# Reading the interface between a minibinder and a HIT domain protein

Our target was a HIT domain-containing protein from the Parcubacteria group, and the sequence used may cover just one domain of it. The site lay along a beta strand of the target, together with the neighboring loops and part of a helix. Facing it was a 73-residue minibinder.

Target sequence: MTGLRSKEAEEEYREHKENGGLSKGCPLCSEKILKEFKHWKILKNRFPYDRIAQDHDMIVSMRHVKEGELTDEEFIELREIKNNFVFDSYQYVIESSMKQKSIPEHFHLHLVNTKD

Starting binder: GLSLFQRVLRKVREIFPEHAEAYAILILLGFDGPDSDDPDEVFRVTASSGRTYQMTAEIAKAAFRDLKREVFQ

Backbone model:
Amino acid sequence: MTGLRSKEAEEEYREHKENGGLSKGCPLCSEKILKEFKHWKILKNRFPYDRIAQDHDMIVSMRHVKEGELTDEEFIELREIKNNFVFDSYQYVIESSMKQKSIPEHFHLHLVNTKD
Amino acid sequence: GLSLFQRVLRKVREIFPEHAEAYAILILLGFDGPDSDDPDEVFRVTASSGRTYQMTAEIAKAAFRDLKREVFQ
């Protein structure tokens, strides 16, 4: 649970996980891709940080891997994407801790524009 | 009325006017959740300027606790 979602949004996310079943596997592997790069994809977050975010997307590794499994090539491209695209489109990149990640097995970063 | 984020942001801006949004996000990451039990864990937010802001979970939770009574009224 994080302070970035309302209690109602956290409950909806929990119910989605319980009702949708974990039988479908990783949701980050199957969500619609908004923008595709060689090693990374940008997805819309279906369960946004509604206390802070006007827009909430994620940059997600193409491979289903943890941060420690990322290659040097993947990290180099991530840095390039941040500098050439992400920082032009989003105000903040948020790194959830490993303990607070909802999907710790598939590396992703949160891309947020805040509410005014 | 002001959202929770705006209430936290207003209080933080009194202390750090130029960096308040990033610190408000970090403090809200430390909101009293049952699953954070590592006080040395580091929360990070990177702004579009490229500047990275961070707090330990201990500091973020303490800051939120201090603000809680003034923000959640």

Every structure here was modelled, and every verdict on binding came from a calculation on that modelled interface, not from an experiment. A script chose the edits, all in the binder, and each design was compared with the parent sequence, meaning the best one so far.

## The strand and its surroundings

Let's begin with A47F, which was predicted to bind far more weakly. In the parent sequence, A47 sat on the binder's strand and rested against target Y92. With phenylalanine there, the model could not place the binder reliably. A likely reading is that this spot had room for a methyl group but not for a ring.

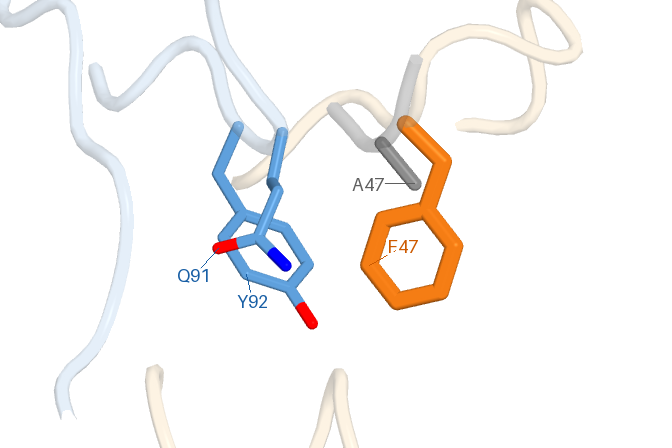
The A47F edit near target Q91 and Y92, with the old side chain in gray, the new one in orange and the target's residues in blue. Each close-up shows one of several predicted models, with close polar atoms joined by dashes; the text counts only contacts that most of the models share.

F5Y/D35E ranked about level with the parent sequence. F5, in the first helix, had lain against target I52 and T114, and tyrosine held on to I52 only. In the binder's loop, E35 reached target M1, while D38 formed a salt bridge with target K99. Gains and losses may have cancelled, and neither edit was kept.

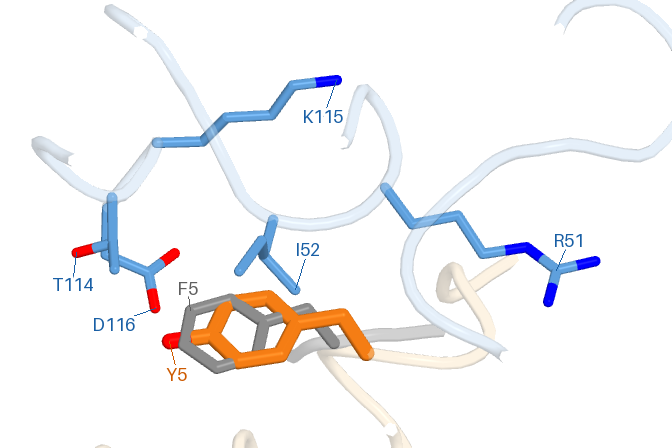
F5Y beside target R51, I52 and T114.

The calculation disfavored L28D/E41D. The shorter D41 kept its hydrogen bond to target S97 but no longer packed against it. In the second helix, D28 pressed a charge against target G3 and L4, which leucine had only grazed, and binder D32 came near the like-charged target E10. Either edit could have been responsible.

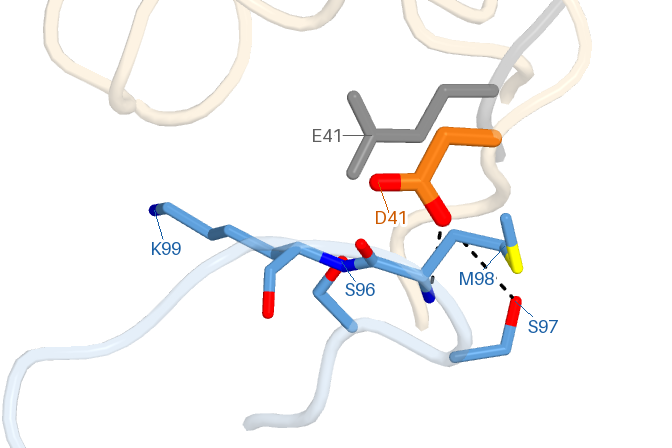
E41D with the target loop from S96 to K99.

H19D was predicted to bind more tightly and became the parent sequence. Neither histidine nor aspartate at this loop position made a lasting contact with the target, so the contacts offered no explanation. An effect on the binder's own shape or charge was possible, but that is a guess.

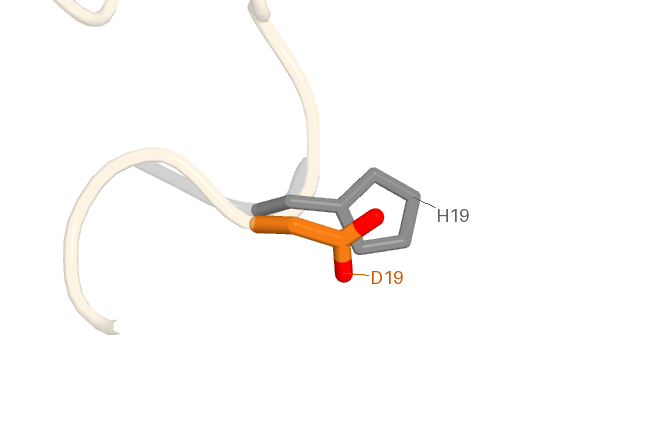
H19D, with no target residue near enough to draw.

## The helices and the strand pairing

By the model, F5L/I25T was much less likely to bind. F5 had covered target I52 and T114, and I25, in the second helix, had covered target I52, Y92 and I94. Now no dependable pose emerged. Both edits shrank side chains on the same largely hydrophobic patch, which may have left it poorly filled, though we could not apportion the blame.

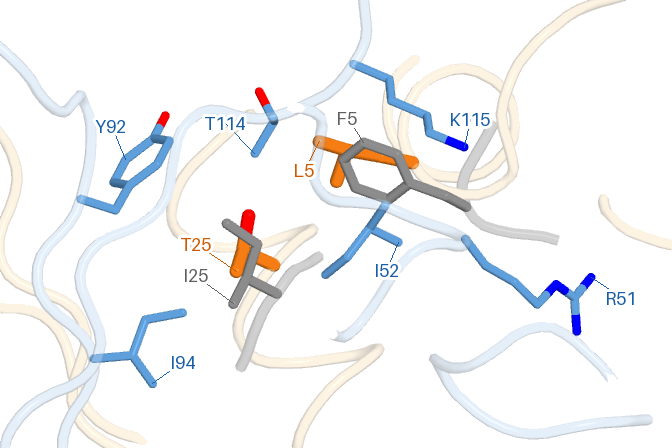
F5L/I25T against target I52, Y92, I94 and T114.

D32H/T46I ranked far lower. Like threonine, I46 touched target F87 and made a backbone hydrogen bond with target V93, while H32 added a contact with target G3. Elsewhere, binder L4 left target R51 and binder V45 left target I94. The binder may have shifted, but these changes did not clearly account for so large a drop.

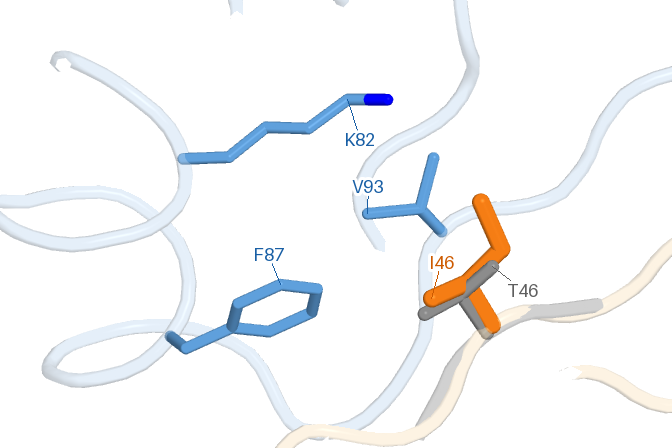
T46I near target K82, F87 and V93.

With R44Y, the binder was predicted to bind more weakly. In this parent sequence, the strand residue R44 met target E95 through a backbone hydrogen bond, packing and a salt bridge. Tyrosine preserved the bond and the packing but had no positive charge to offer, a plausible reason for the decline. Binder L4 and V45 again lost target R51 and I94, respectively.

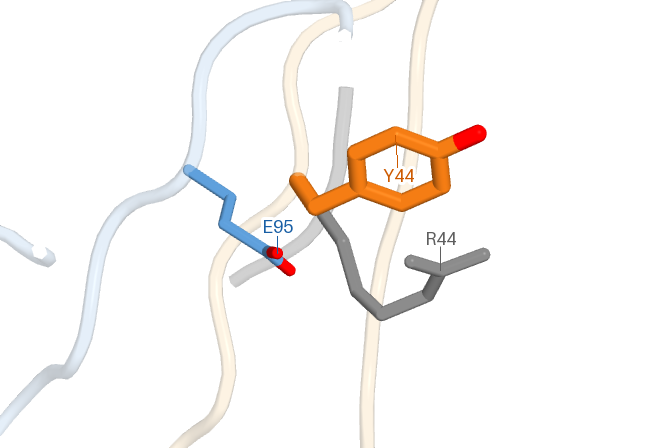
R44Y opposite target E95.

L4S/F43V left the ranking essentially unchanged and was not adopted. Binder L4 had leaned on target M1 and R51, whereas serine hydrogen-bonded to R51. On the strand, F43 had rested on target S96, and valine only brushed target E95 and Q100. Binder L29 gained a backbone hydrogen bond to target Q100. Neither large side chain seemed essential, at least in this combination.

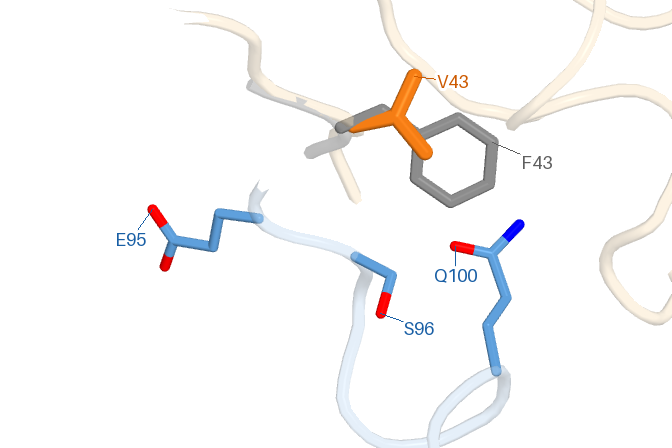
F43V near target E95, S96 and Q100.

I25E was strongly disfavored by the calculation. Isoleucine had nestled among target I52, Y92 and I94, and with glutamate the model found no convincing arrangement. Burying a carboxylate means stripping away its water, and this patch probably offered little in return. Here, a change at position 25 alone was enough to upset the predicted complex.

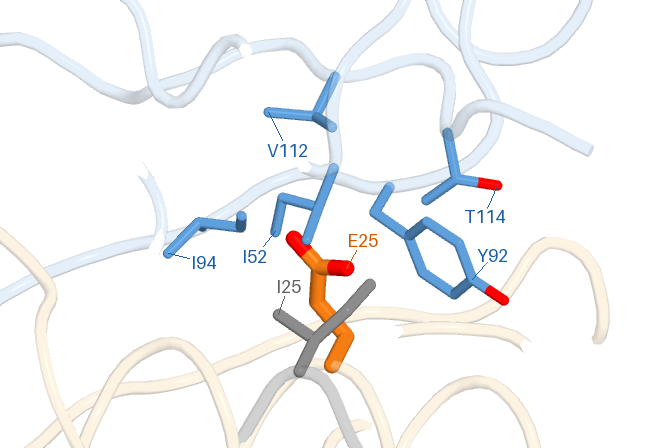
I25E among target I52, Y92, I94, V112 and T114.

R44M ranked lower than the parent sequence. Methionine retained the backbone bond to target E95 but lost both the packing and the salt bridge. Binder V45 also came off target I94, while binder D32 picked up target T2. Notice that tyrosine and methionine both kept the backbone pairing and both fell short, which suggested that arginine's charge mattered.

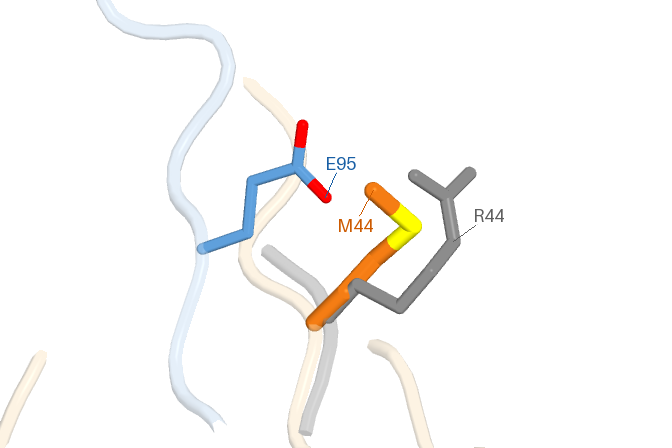
R44M across from target E95.

For E21D/I25S, the prediction was much weaker binding. E21, in the second helix, had packed against target Y92 and T114 and hydrogen-bonded to both. Aspartate has less reach, and serine supplies little of isoleucine's hydrophobic surface. No trustworthy pose remained. Since other changes to I25 had ended the same way, we could not tell what E21D itself cost.

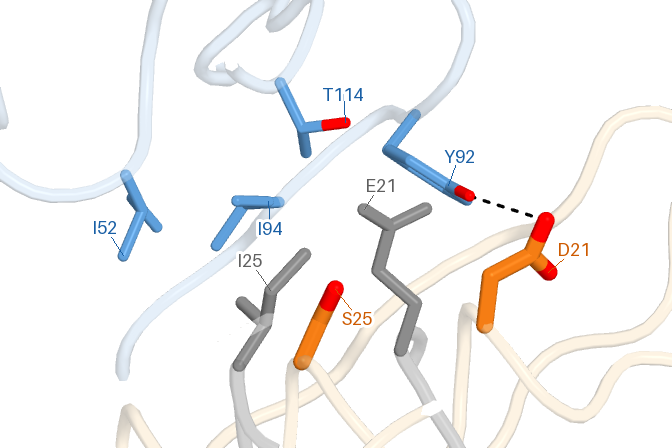
E21D/I25S facing target I52, Y92, I94 and T114.

The model judged L28T/S48Y far less likely to bind. Just past the binder's strand, tyrosine kept serine's contact with target F87 and its backbone bond to target Q91, but lost the packing against Q91. T28 touched target G3 as well as target L4, and binder L4 moved off target R51 toward G3. A bulky ring or a more polar position 28 could each have worsened the fit.

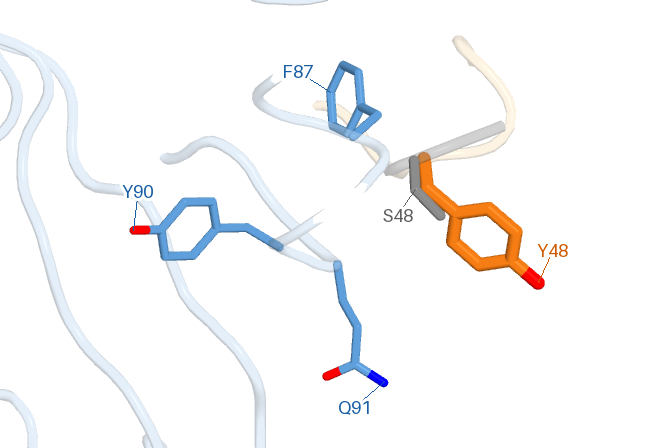
S48Y beside target F87, Y90 and Q91.

F31L/V45I ranked higher, and both edits joined H19D in the parent sequence. F31 had lain on target M1, T2 and G3, and leucine let go of them. I45 sat on target Y92 and I94, as valine had, with one more carbon. Binder L28 now met target I52 and binder L29 met target Y49, while binder I25 gave up target I94 and binder L4 gave up target R51. The hydrophobic face seemed to have settled into a better fit, though neither edit could be credited alone.

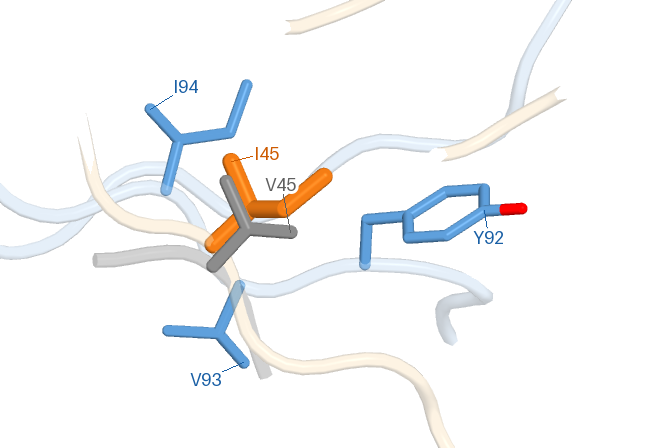
V45I over target Y92, V93 and I94.

## The loop, the second helix and the strand

The calculation showed no real preference for D40Q, so the parent sequence stayed. Aspartate in this loop had only skimmed target K99, and glutamine made no steady contact. Binder L28 and L29 lost target I52 and Y49, while binder L4, L28 and L31 gained target R51, G3 and M1, respectively. Such contacts could evidently trade places at little predicted cost.

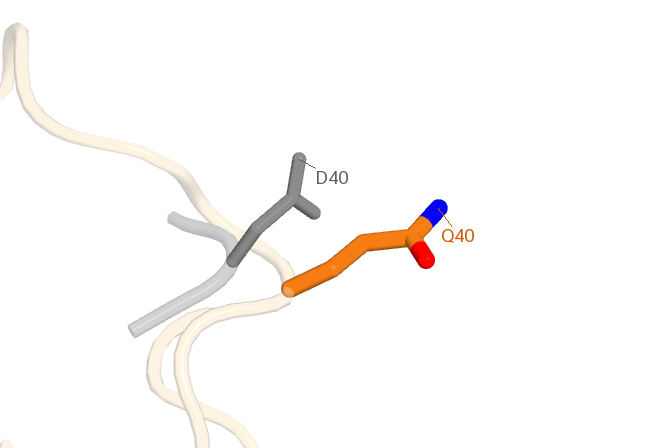
D40Q, with the old binder laid onto the new pose and no target residue close enough to show.

L28K was predicted to bind far more weakly. Leucine had packed against target I52, but lysine found no stable partner. Binder D19 and A22 moved onto target Y92 as binder I25 left it, E21 lost its hydrogen bond to target T114, and L29 lost target Y49. The helix appeared to have shifted. Together with the designs carrying aspartate and threonine here, this suggested that position 28 preferred a nonpolar side chain.

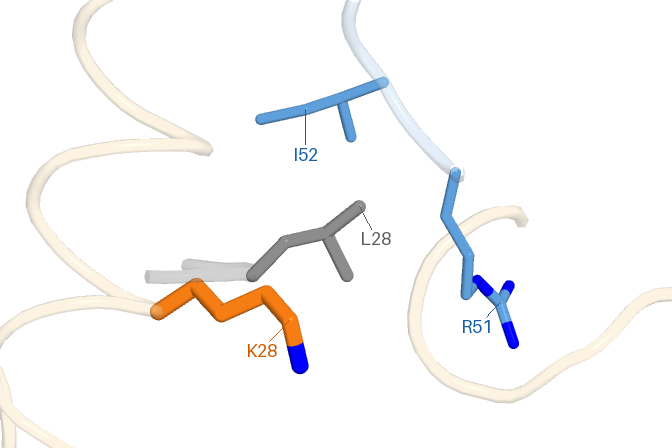
L28K next to target R51 and I52.

D32V was disfavored relative to the parent sequence. Neither side chain at this helix position held a steady contact with the target, and the only change was a gain, binder D35 touching target Q100. The contacts did not explain the result.

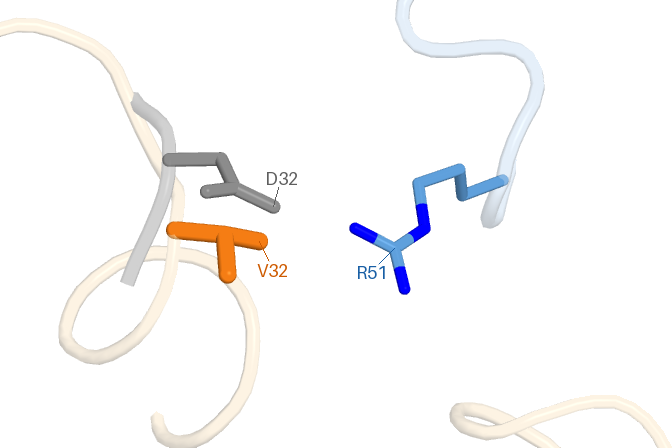
D32V with target R51 nearby.

D35L/I45P ranked far lower. D35 had hydrogen-bonded to target S97, which a leucine side chain cannot do, and I45 had covered target Y92 and I94. The model no longer settled on a reliable complex. Proline lacks a backbone NH and tends to distort strands, making it the natural suspect, but it was not tried alone.

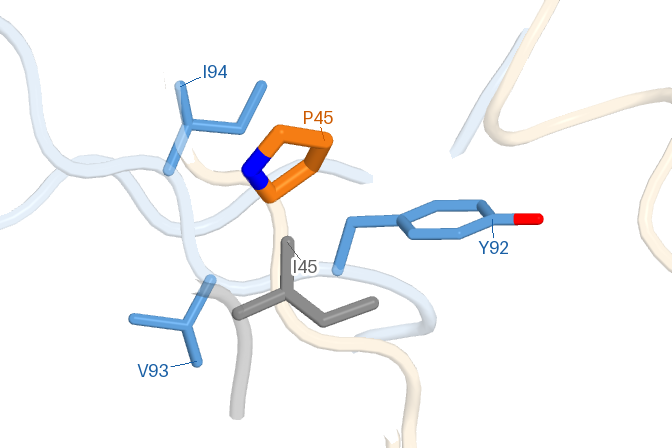
I45P against target Y92, V93 and I94.

## What the target asked of a binder

The best design overall carried H19D/F31L/V45I. It ranked far higher than the starting binder, and its interface was predicted with confidence.

Final binder: GLSLFQRVLRKVREIFPEDAEAYAILILLGLDGPDSDDPDEVFRITASSGRTYQMTAEIAKAAFRDLKREVFQ

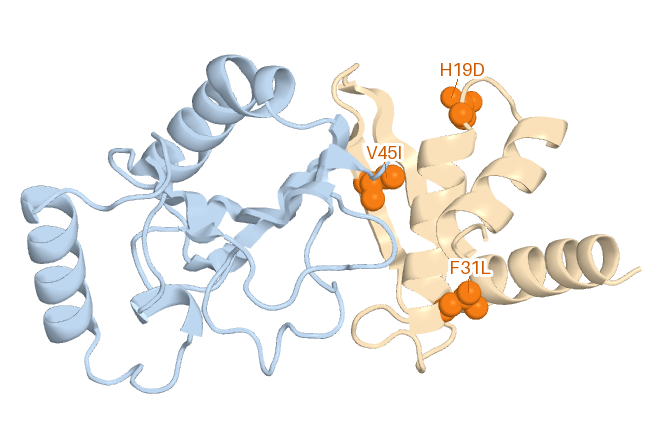
The whole final complex, with the target in pale blue, the binder in pale orange and the side chains that differ from the start as orange spheres.

So what did the predictions favor? They favored a strand laid alongside the target's own, with binder R44, T46 and S48 making backbone hydrogen bonds to target E95, V93 and Q91. Position 44 did best with a positive charge facing target E95, position 45 with a branched hydrophobic side chain over target Y92 and I94, and position 47 with a small one.

Beside that strand, they favored nonpolar cover for target Y49, I52, Y92 and I94, supplied by binder F5, I25, L28 and L29. Polar contacts ringed this core: binder E21 with target Y92 and T114, binder D35 and E41 with target S97, and binder D38 with target K99. None of these was tested in isolation. Aspartate was preferred at 19 and 32 for reasons the contacts did not reveal.

The clearest things to avoid were a charge at 25 or 28, a bulky ring at 47 and a neutral replacement at 44. On the weaker evidence of paired edits, the predictions also argued against small polar residues at 25, tyrosine at 48 and proline in the strand.